# Reviewing minibinder mutations against a Thermofilum protease

The target is a retroviral-like aspartic protease from Thermofilum, possibly one domain of the full protein. The site combines strands, loops and part of a helix, and the binder is an 80-residue helical minibinder.

Target sequence: MVRVEKEIRIHKGGKVVRARALFDTGSRGSYFSDKLAEKIGYEPYDVAREVGLAVEGKTARVIGRTAVFIEVDGYLLPEEETIGVVEGLRVDAIIGLNLMEKYGIYVEGDELKFKEIPPSSAII

Starting binder: SLSKEFKENAKRFYGNDRFFGKLPKEQRDLFKQFFKELMKAKSVKELEKIKEKYAKKIDPKYSNTIDAIFYWFKEKLEAQ

Modelled complex:
Amino acid sequence: MVRVEKEIRIHKGGKVVRARALFDTGSRGSYFSDKLAEKIGYEPYDVAREVGLAVEGKTARVIGRTAVFIEVDGYLLPEEETIGVVEGLRVDAIIGLNLMEKYGIYVEGDELKFKEIPPSSAII
Amino acid sequence: SLSKEFKENAKRFYGNDRFFGKLPKEQRDLFKQFFKELMKAKSVKELEKIKEKYAKKIDPKYSNTIDAIFYWFKEKLEAQ
Repeated sequence: MVRVEKEIRIHKGGKVVRARALFDTGSRGSYFSDKLAEKIGYEPYDVAREVGLAVEGKTARVIGRTAVFIEVDGYLLPEEETIGVVEGLRVDAIIGLNLMEKYGIYVEGDELKFKEIPPSSAII
Repeated sequence: SLSKEFKENAKRFYGNDRFFGKLPKEQRDLFKQFFKELMKAKSVKELEKIKEKYAKKIDPKYSNTIDAIFYWFKEKLEAQ
């Protein structure tokens, strides 16, 4: 289990919101706090859902979702992501294994790195 | 003007076949041209004109992607 906190930028509907994110390979999913999600805008669920959060060693209540683009270290992650909103989350955001594996993000020391991505194709 | 580091990050974004390989060829080609024009822009006004041009051509279901790319470029250009 590896954890590091870094600032991210969250893009939705022309807004750019800065947040501190915990990058945590022990979390299968990615989540925003309800406080952060209020700044961004989110769609509430009619009925909250429960998920396990390994970083807390307990369940959490997912009360809604939001679709955003996430920027990490100046790199805009290229797909819109649907992020669960967790009531009372103690960090602004968790970037879990689902996104870290998808985008090749890993921790080395206290730094975030991207696995080698092929150089820009000559077709561009 | 946009920094060398940012231009490399932008090339990684649109050079990522995992994400753009899912698009129909016409839409993928339009996004490539969009990025190429954005890379050359020297002002926010130029970015806005380029966005308007490509928003008319690219399928509206990608409008959130167009907006995210535009604001990403705008933020980096303004930070100069």

All structures and outcomes here come from prediction, not from laboratory measurement. Each candidate mutates the reference, meaning the best design so far, and is compared with it. Mutated positions always belong to the binder.

## K22->R + W72->Y

Loop residue K22 has no stable contact. W72, on helix 4, lies against target G74, Y75 and L76 and hydrogen-bonds to the G74 backbone.

The candidate is predicted to bind better and becomes the reference. Y72 keeps those contacts and adds target E71, while R22 reaches target E79 and the like-charged K102. The pose shifts, and either mutation could be responsible for the gain.

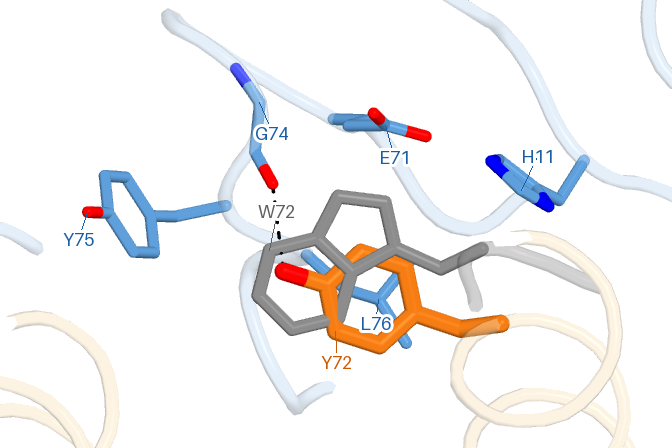
W72->Y near target E71, G74, Y75 and L76, with the old side chain gray, the new one orange and target residues blue. Each close-up shows one of several predicted models, with close polar atoms joined by dashes; the text follows the consensus of the predictions, so the two can differ.

## T65->S + Y71->K

Both sit on helix 4, where T65 rests on target F69 and Y71 grazes target G14.

This pair is predicted to bind much worse, and no reliable pose emerges. Losing a methyl group and an aromatic ring may leave too little nonpolar surface on this helix.

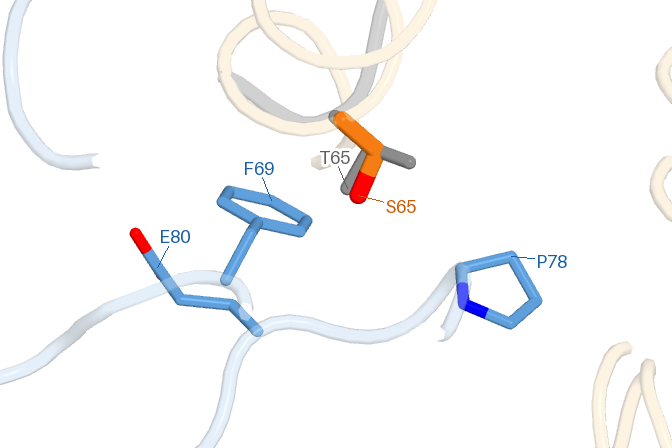
T65->S overlaid on the reference pose, beside target F69, P78 and E80.

## R12->F + Y72->I

R12, on helix 1, contacts target P118 through S120 and hydrogen-bonds to the P118 backbone. Y72 covers target E71 and G74 through L76.

The mutations are expected to hurt badly, leaving the binder's placement uncertain. Neither new side chain can hydrogen-bond, and isoleucine may be too short to replace the ring.

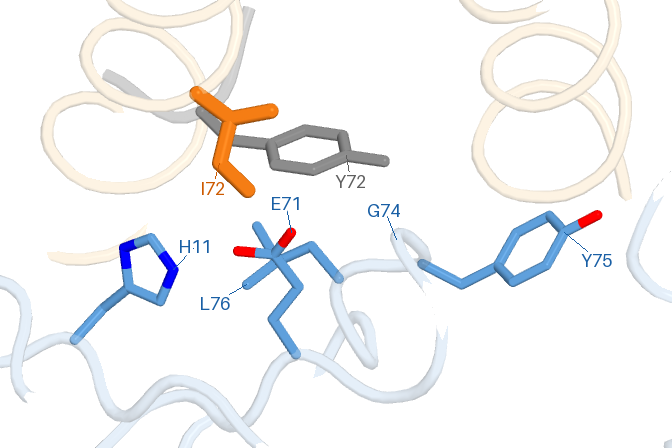
Y72->I near target E71, G74, Y75 and L76.

## N64->W + T65->I

These helix 4 neighbors both lean on target F69.

Predicted binding is far worse, with no dependable pose. The added bulk, especially tryptophan's, may crowd this spot.

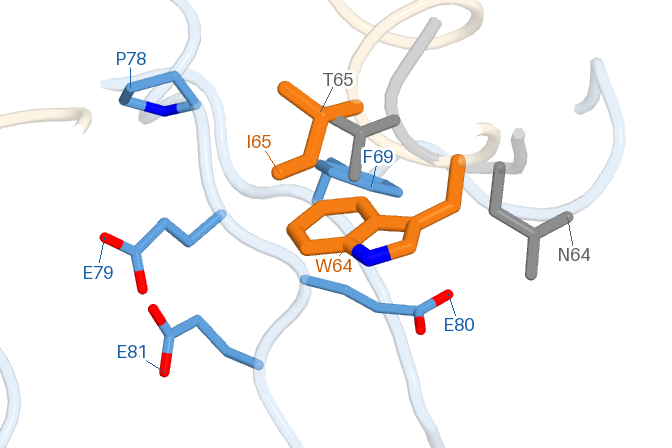
N64->W + T65->I overlaid on the reference pose, near target F69, P78 and E80.

## E5->M + Y14->W

On helix 1, E5 has no lasting contact, while Y14 touches target Y75 and hydrogen-bonds to the target L76 backbone.

The candidate is predicted to bind much better and takes over as the reference. W14 keeps the hydrogen bond and spreads over target L76, L77 and P78, and M5 meets target G74. The pose shifts, moving binder R12 from target P118 to F114. Fuller coverage of a nonpolar loop plausibly explains the joint gain.

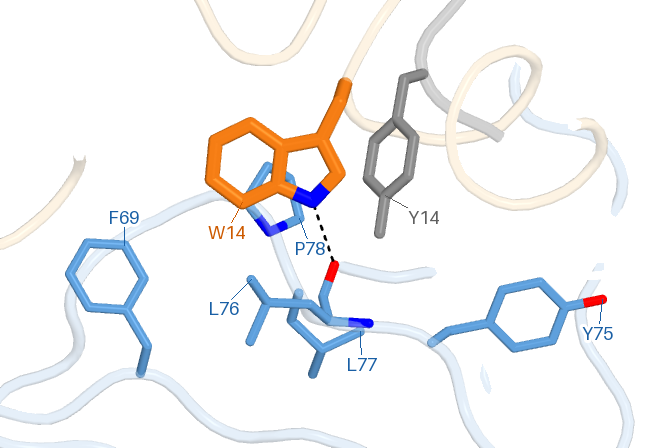
Y14->W beside target Y75, L76, L77 and P78.

## N9->V + R12->E

N9, on helix 1, lies against target Y75. R12 contacts target F114 and hydrogen-bonds to the F114 and K115 backbone.

The pair is predicted to be strongly deleterious, and the model cannot settle on a pose. Glutamate may be unwelcome beside backbone carbonyls, and branched valine may suit the helix poorly.

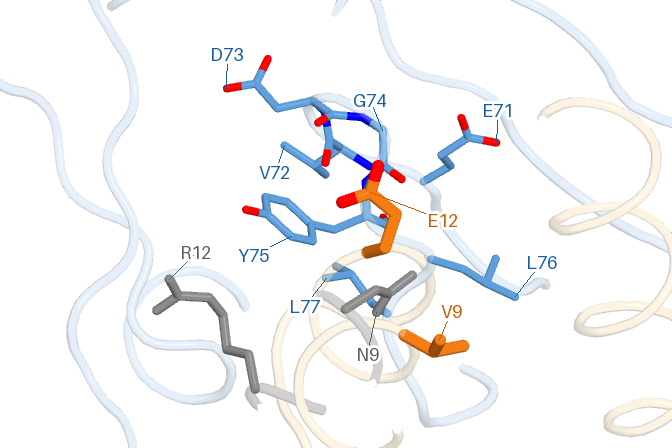
N9->V + R12->E overlaid on the reference pose, near target G74, Y75 and L76.

## M5->K + K76->R

M5 touches target G74. K76, on helix 4, forms a salt bridge with target E71, close to the like-charged target R9.

Together they are expected to hurt considerably. R76 keeps the bridge and K5 hydrogen-bonds to the target D73 backbone, but binder W14 loses target L77 and binder Y72 loses G74. A charge at position 5 may disturb the nearby packing.

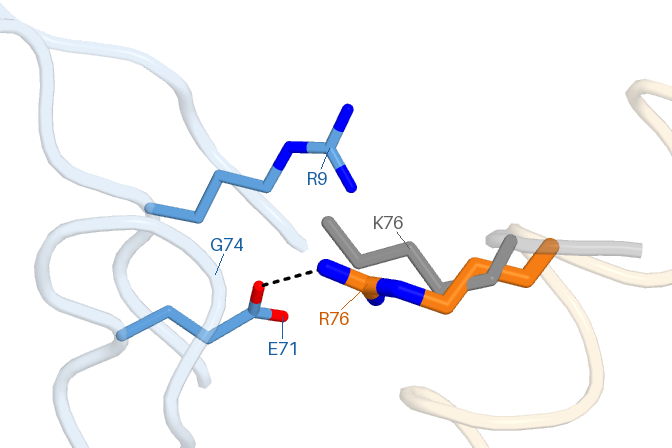
K76->R with target R9, E71 and G74.

## M5->E + R18->K

M5 sits against target G74, and loop residue R18 against target I117.

This candidate is predicted to bind far worse. E5 has no stable partner, K18 only brushes target K102, and binder R12 leaves target F114. The result fits a preference for a nonpolar residue 5, though K18 may contribute.

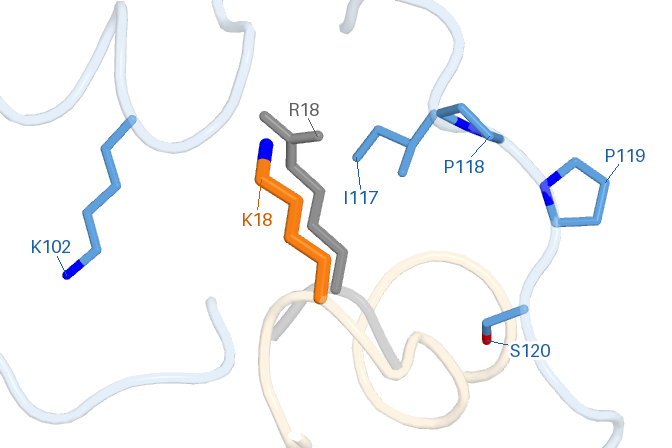
R18->K near target K102, I117 and P118.

## R18->Y + A68->W

R18 contacts target I117, while A68, on helix 4, lies against target F69.

The prediction is for much worse binding, without a trustworthy pose. A site where alanine already reaches the target probably has little room for tryptophan.

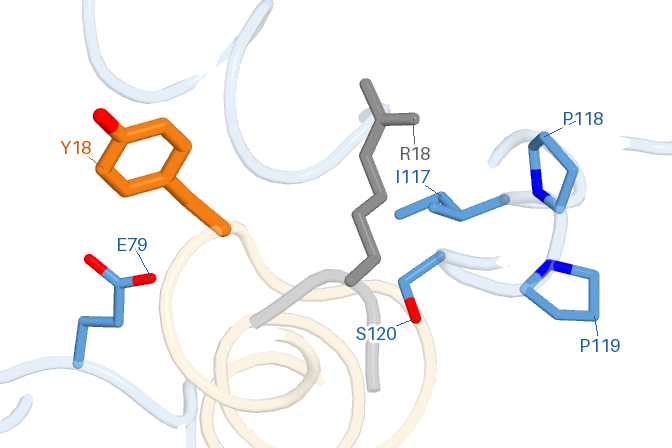
R18->Y overlaid on the reference pose, near target E79, I117 and P118.

## F13->Y + E75->K

F13, on helix 1, nestles among target Y75, L77, P78, Y103, F114 and I117. E75, on helix 4, forms a salt bridge with target R9, near the like-charged target E71.

A strongly deleterious effect is predicted, and the pose is unresolved. Tyrosine would put a hydroxyl in a hydrophobic pocket, and lysine would face a positive arginine. Either could be costly.

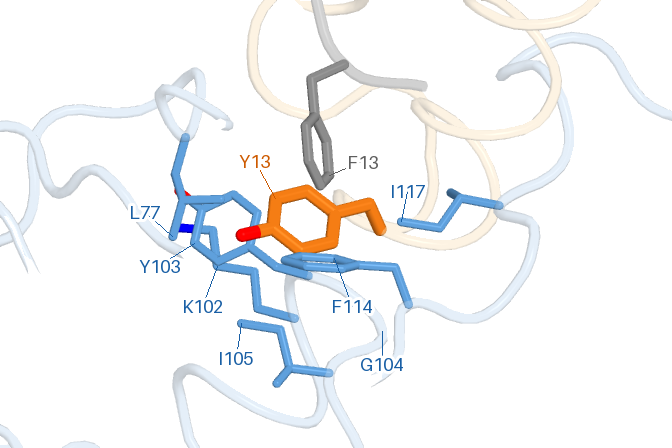
F13->Y overlaid on the reference pose, among target L77, Y103, F114 and I117.

## F13->V + T65->I

F13 occupies the pocket around target L77 and Y103, and T65 touches target F69.

These mutations are expected to hurt greatly. The pose shifts, and although I65 adds target P78, V13 merely skims target Y75. Valine seems too small for the pocket.

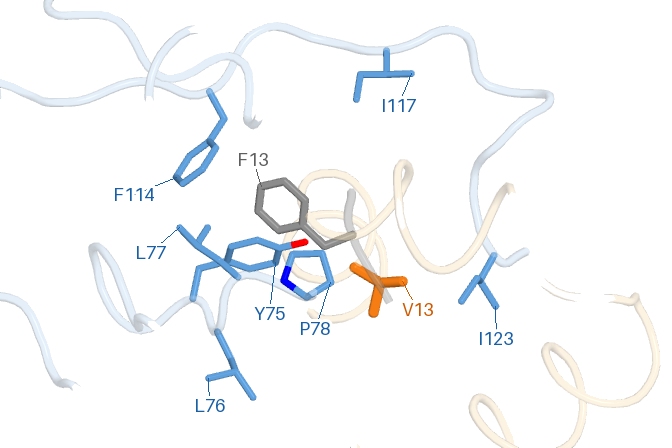
F13->V near target Y75, L77, P78 and F114.

## A10->F + E26->D

Neither A10, on helix 1, nor E26, on helix 2, makes steady contact with the target.

The pair is predicted to be beneficial and is carried forward as the reference. The new residues also lack steady target contacts, so the interface does not explain the gain.

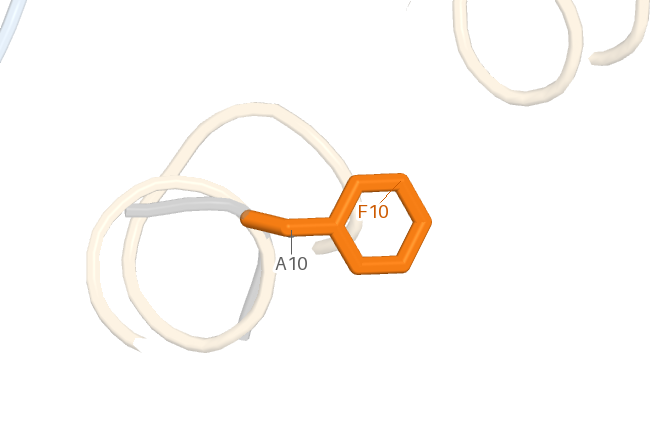
A10->F, with no target residue close enough to draw.

## N16->P + F19->K

In the loop after helix 1, N16 hydrogen-bonds to the target I117 backbone, and F19 covers target P78, E79, Y103 and I117.

Binding is predicted to be much worse. Neither replacement holds a contact, although binder F20 picks up target E79 and Y103. Proline cannot donate the hydrogen bond, and lysine is probably a poor substitute for the ring.

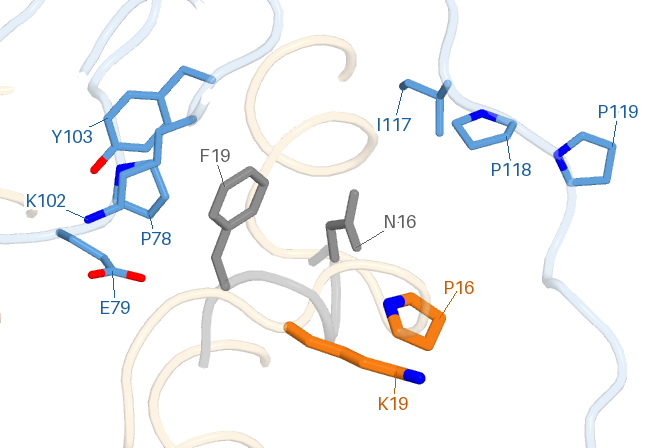
N16->P + F19->K near target P78, E79, Y103 and I117.

## E8->K + F13->I

E8, on helix 1, rests on target Y75, and F13 extends across the pocket to target Y103.

The candidate is predicted to bind substantially worse. K8 gains a hydrogen bond to target Y75, but I13 no longer reaches Y103 and binder R12 loses target F114. Hydrophobicity alone seems insufficient at position 13.

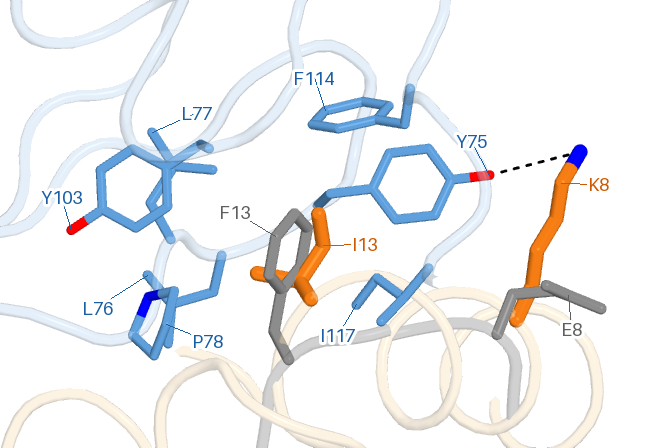
E8->K + F13->I near target Y75, L77, Y103 and F114.

## F13->V + W14->L

F13 fills the pocket, while W14 spans target L76 through P78 and hydrogen-bonds to the L76 backbone.

The change is predicted to be highly deleterious. V13 stays in the pocket but misses target Y103, and L14 retains only target P78. The smaller side chains probably leave both surfaces underfilled.

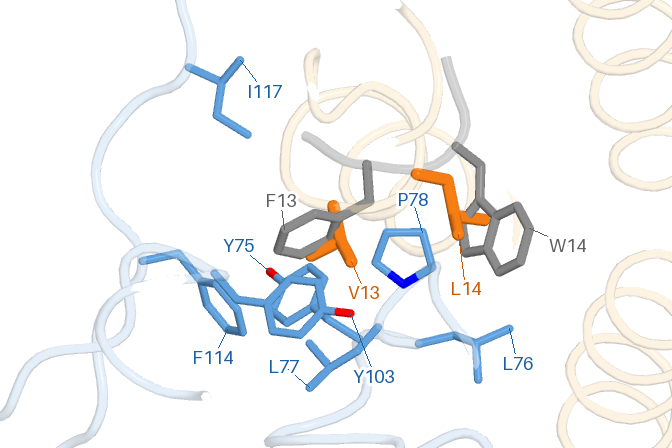
F13->V + W14->L beside target L76, L77, P78 and Y103.

## M5->L + R12->K

M5 meets target G74. R12 lies along target Y75 and F114, hydrogen-bonding to the F114 and K115 backbone.

This pair is predicted to be neutral, so the reference stands. L5 touches target G74 and Y75, and K12 keeps the packing without the hydrogen bonds, which suggests those bonds are dispensable.

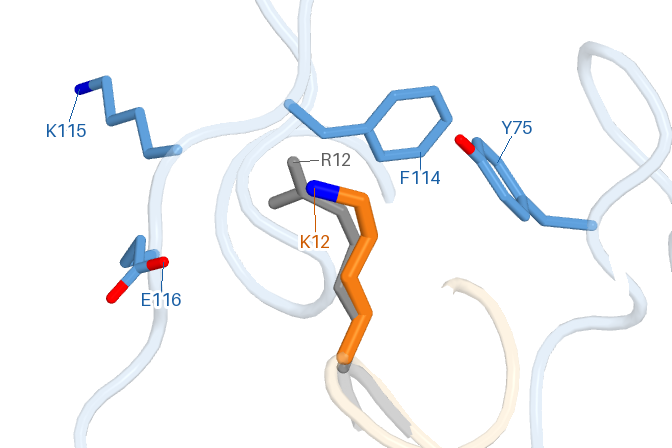
R12->K near target Y75, F114 and K115.

## R12->Y + W14->Y

R12 lies against target Y75 and F114, and W14 against target L76 through P78.

The two tyrosines are expected to hurt severely. Y12 moves to target I117 and P118. Y14 keeps the hydrogen bond to the target L76 backbone but packs only against P78, hinting that tryptophan's breadth matters beyond that bond.

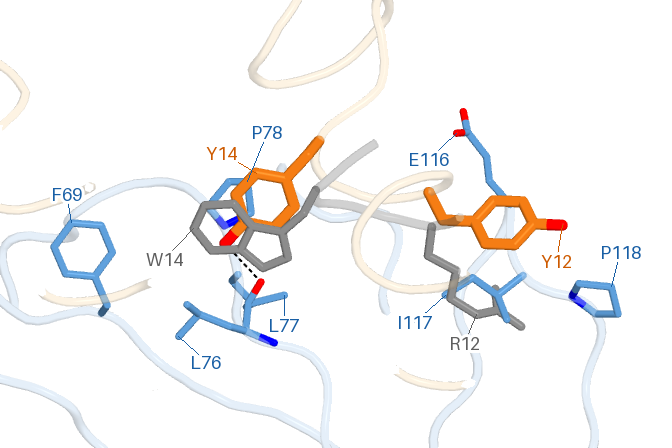
R12->Y + W14->Y near target L76, P78, I117 and P118.

## R12->L + R18->L

R12 contacts target Y75, F114 and K115, and R18 contacts target I117.

Predicted binding is essentially unchanged, and the reference stays. L12 still rests on target Y75 and F114, and L18 on I117. The arginines' aliphatic stems may therefore matter more than their charges.

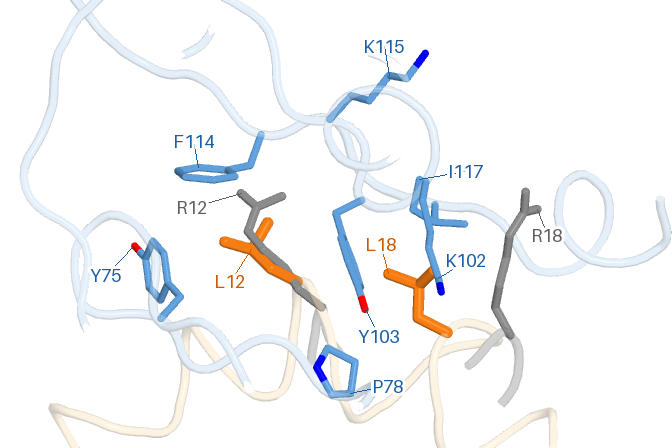
R12->L + R18->L near target Y75, F114 and I117.

## W14->I + N64->S

W14 covers target L76 through P78, and N64 hydrogen-bonds to target E80.

The candidate is predicted to bind much worse. I14 only grazes target I123, and S64 makes slight contact with target F69 and E80. Losing the indole is a likely cause, though both positions give up a hydrogen bond.

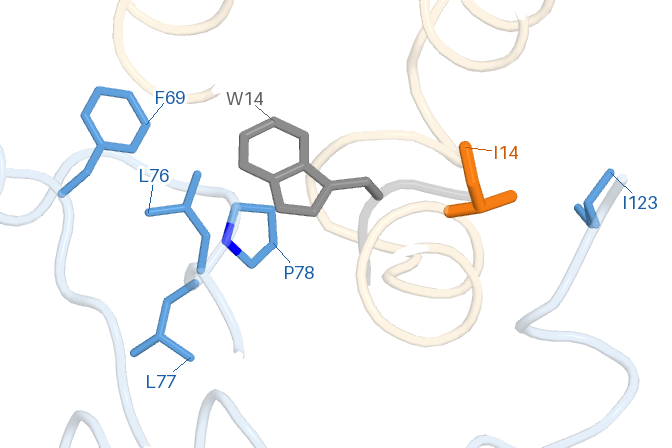
W14->I near target L76, L77, P78 and I123.

## The best design and what the target favors

The best design carries E5->M + A10->F + Y14->W + K22->R + E26->D + W72->Y. It is predicted to bind far better than the starting binder, with a confidently modelled interface.

Final binder: SLSKMFKENFKRFWGNDRFFGRLPKDQRDLFKQFFKELMKAKSVKELEKIKEKYAKKIDPKYSNTIDAIFYYFKEKLEAQ

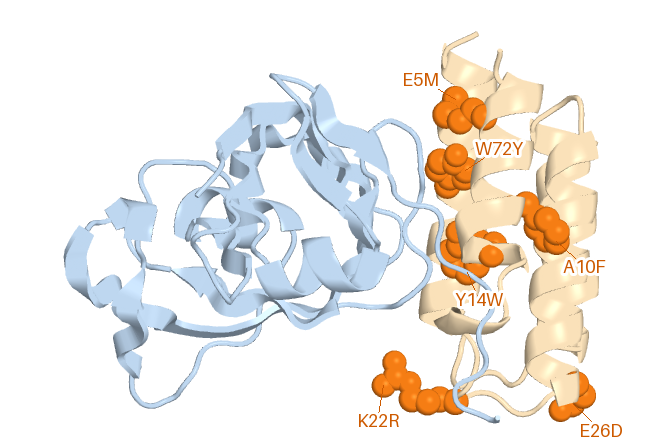
The final complex, with the target pale blue, the binder pale orange and side chains that differ from the start as orange spheres.

Every candidate changes two positions, so single-residue preferences are inferences. The predictions favor aromatic coverage of the target's Y75 to P78 loop and the adjoining Y103, F114 and I117. Binder F13 fills the pocket, W14 combines broad packing with a hydrogen bond to the target backbone, and F19 extends the patch. Around this core, they favor methionine or leucine at binder position 5, and accept arginine, lysine or leucine at 12 and arginine or leucine at 18.

On binder helix 4, the predictions favor tyrosine at 72 beside target G74, compact residues at 64, 65 and 68 near target F69 and E80, and the salt bridges from binder E75 to target R9 and binder K76 to target E71. They argue against shrinking the core aromatics, adding a hydroxyl at 13, placing charge at 5 or 19, putting acidic or aromatic residues at 12, and crowding target F69 with tryptophan.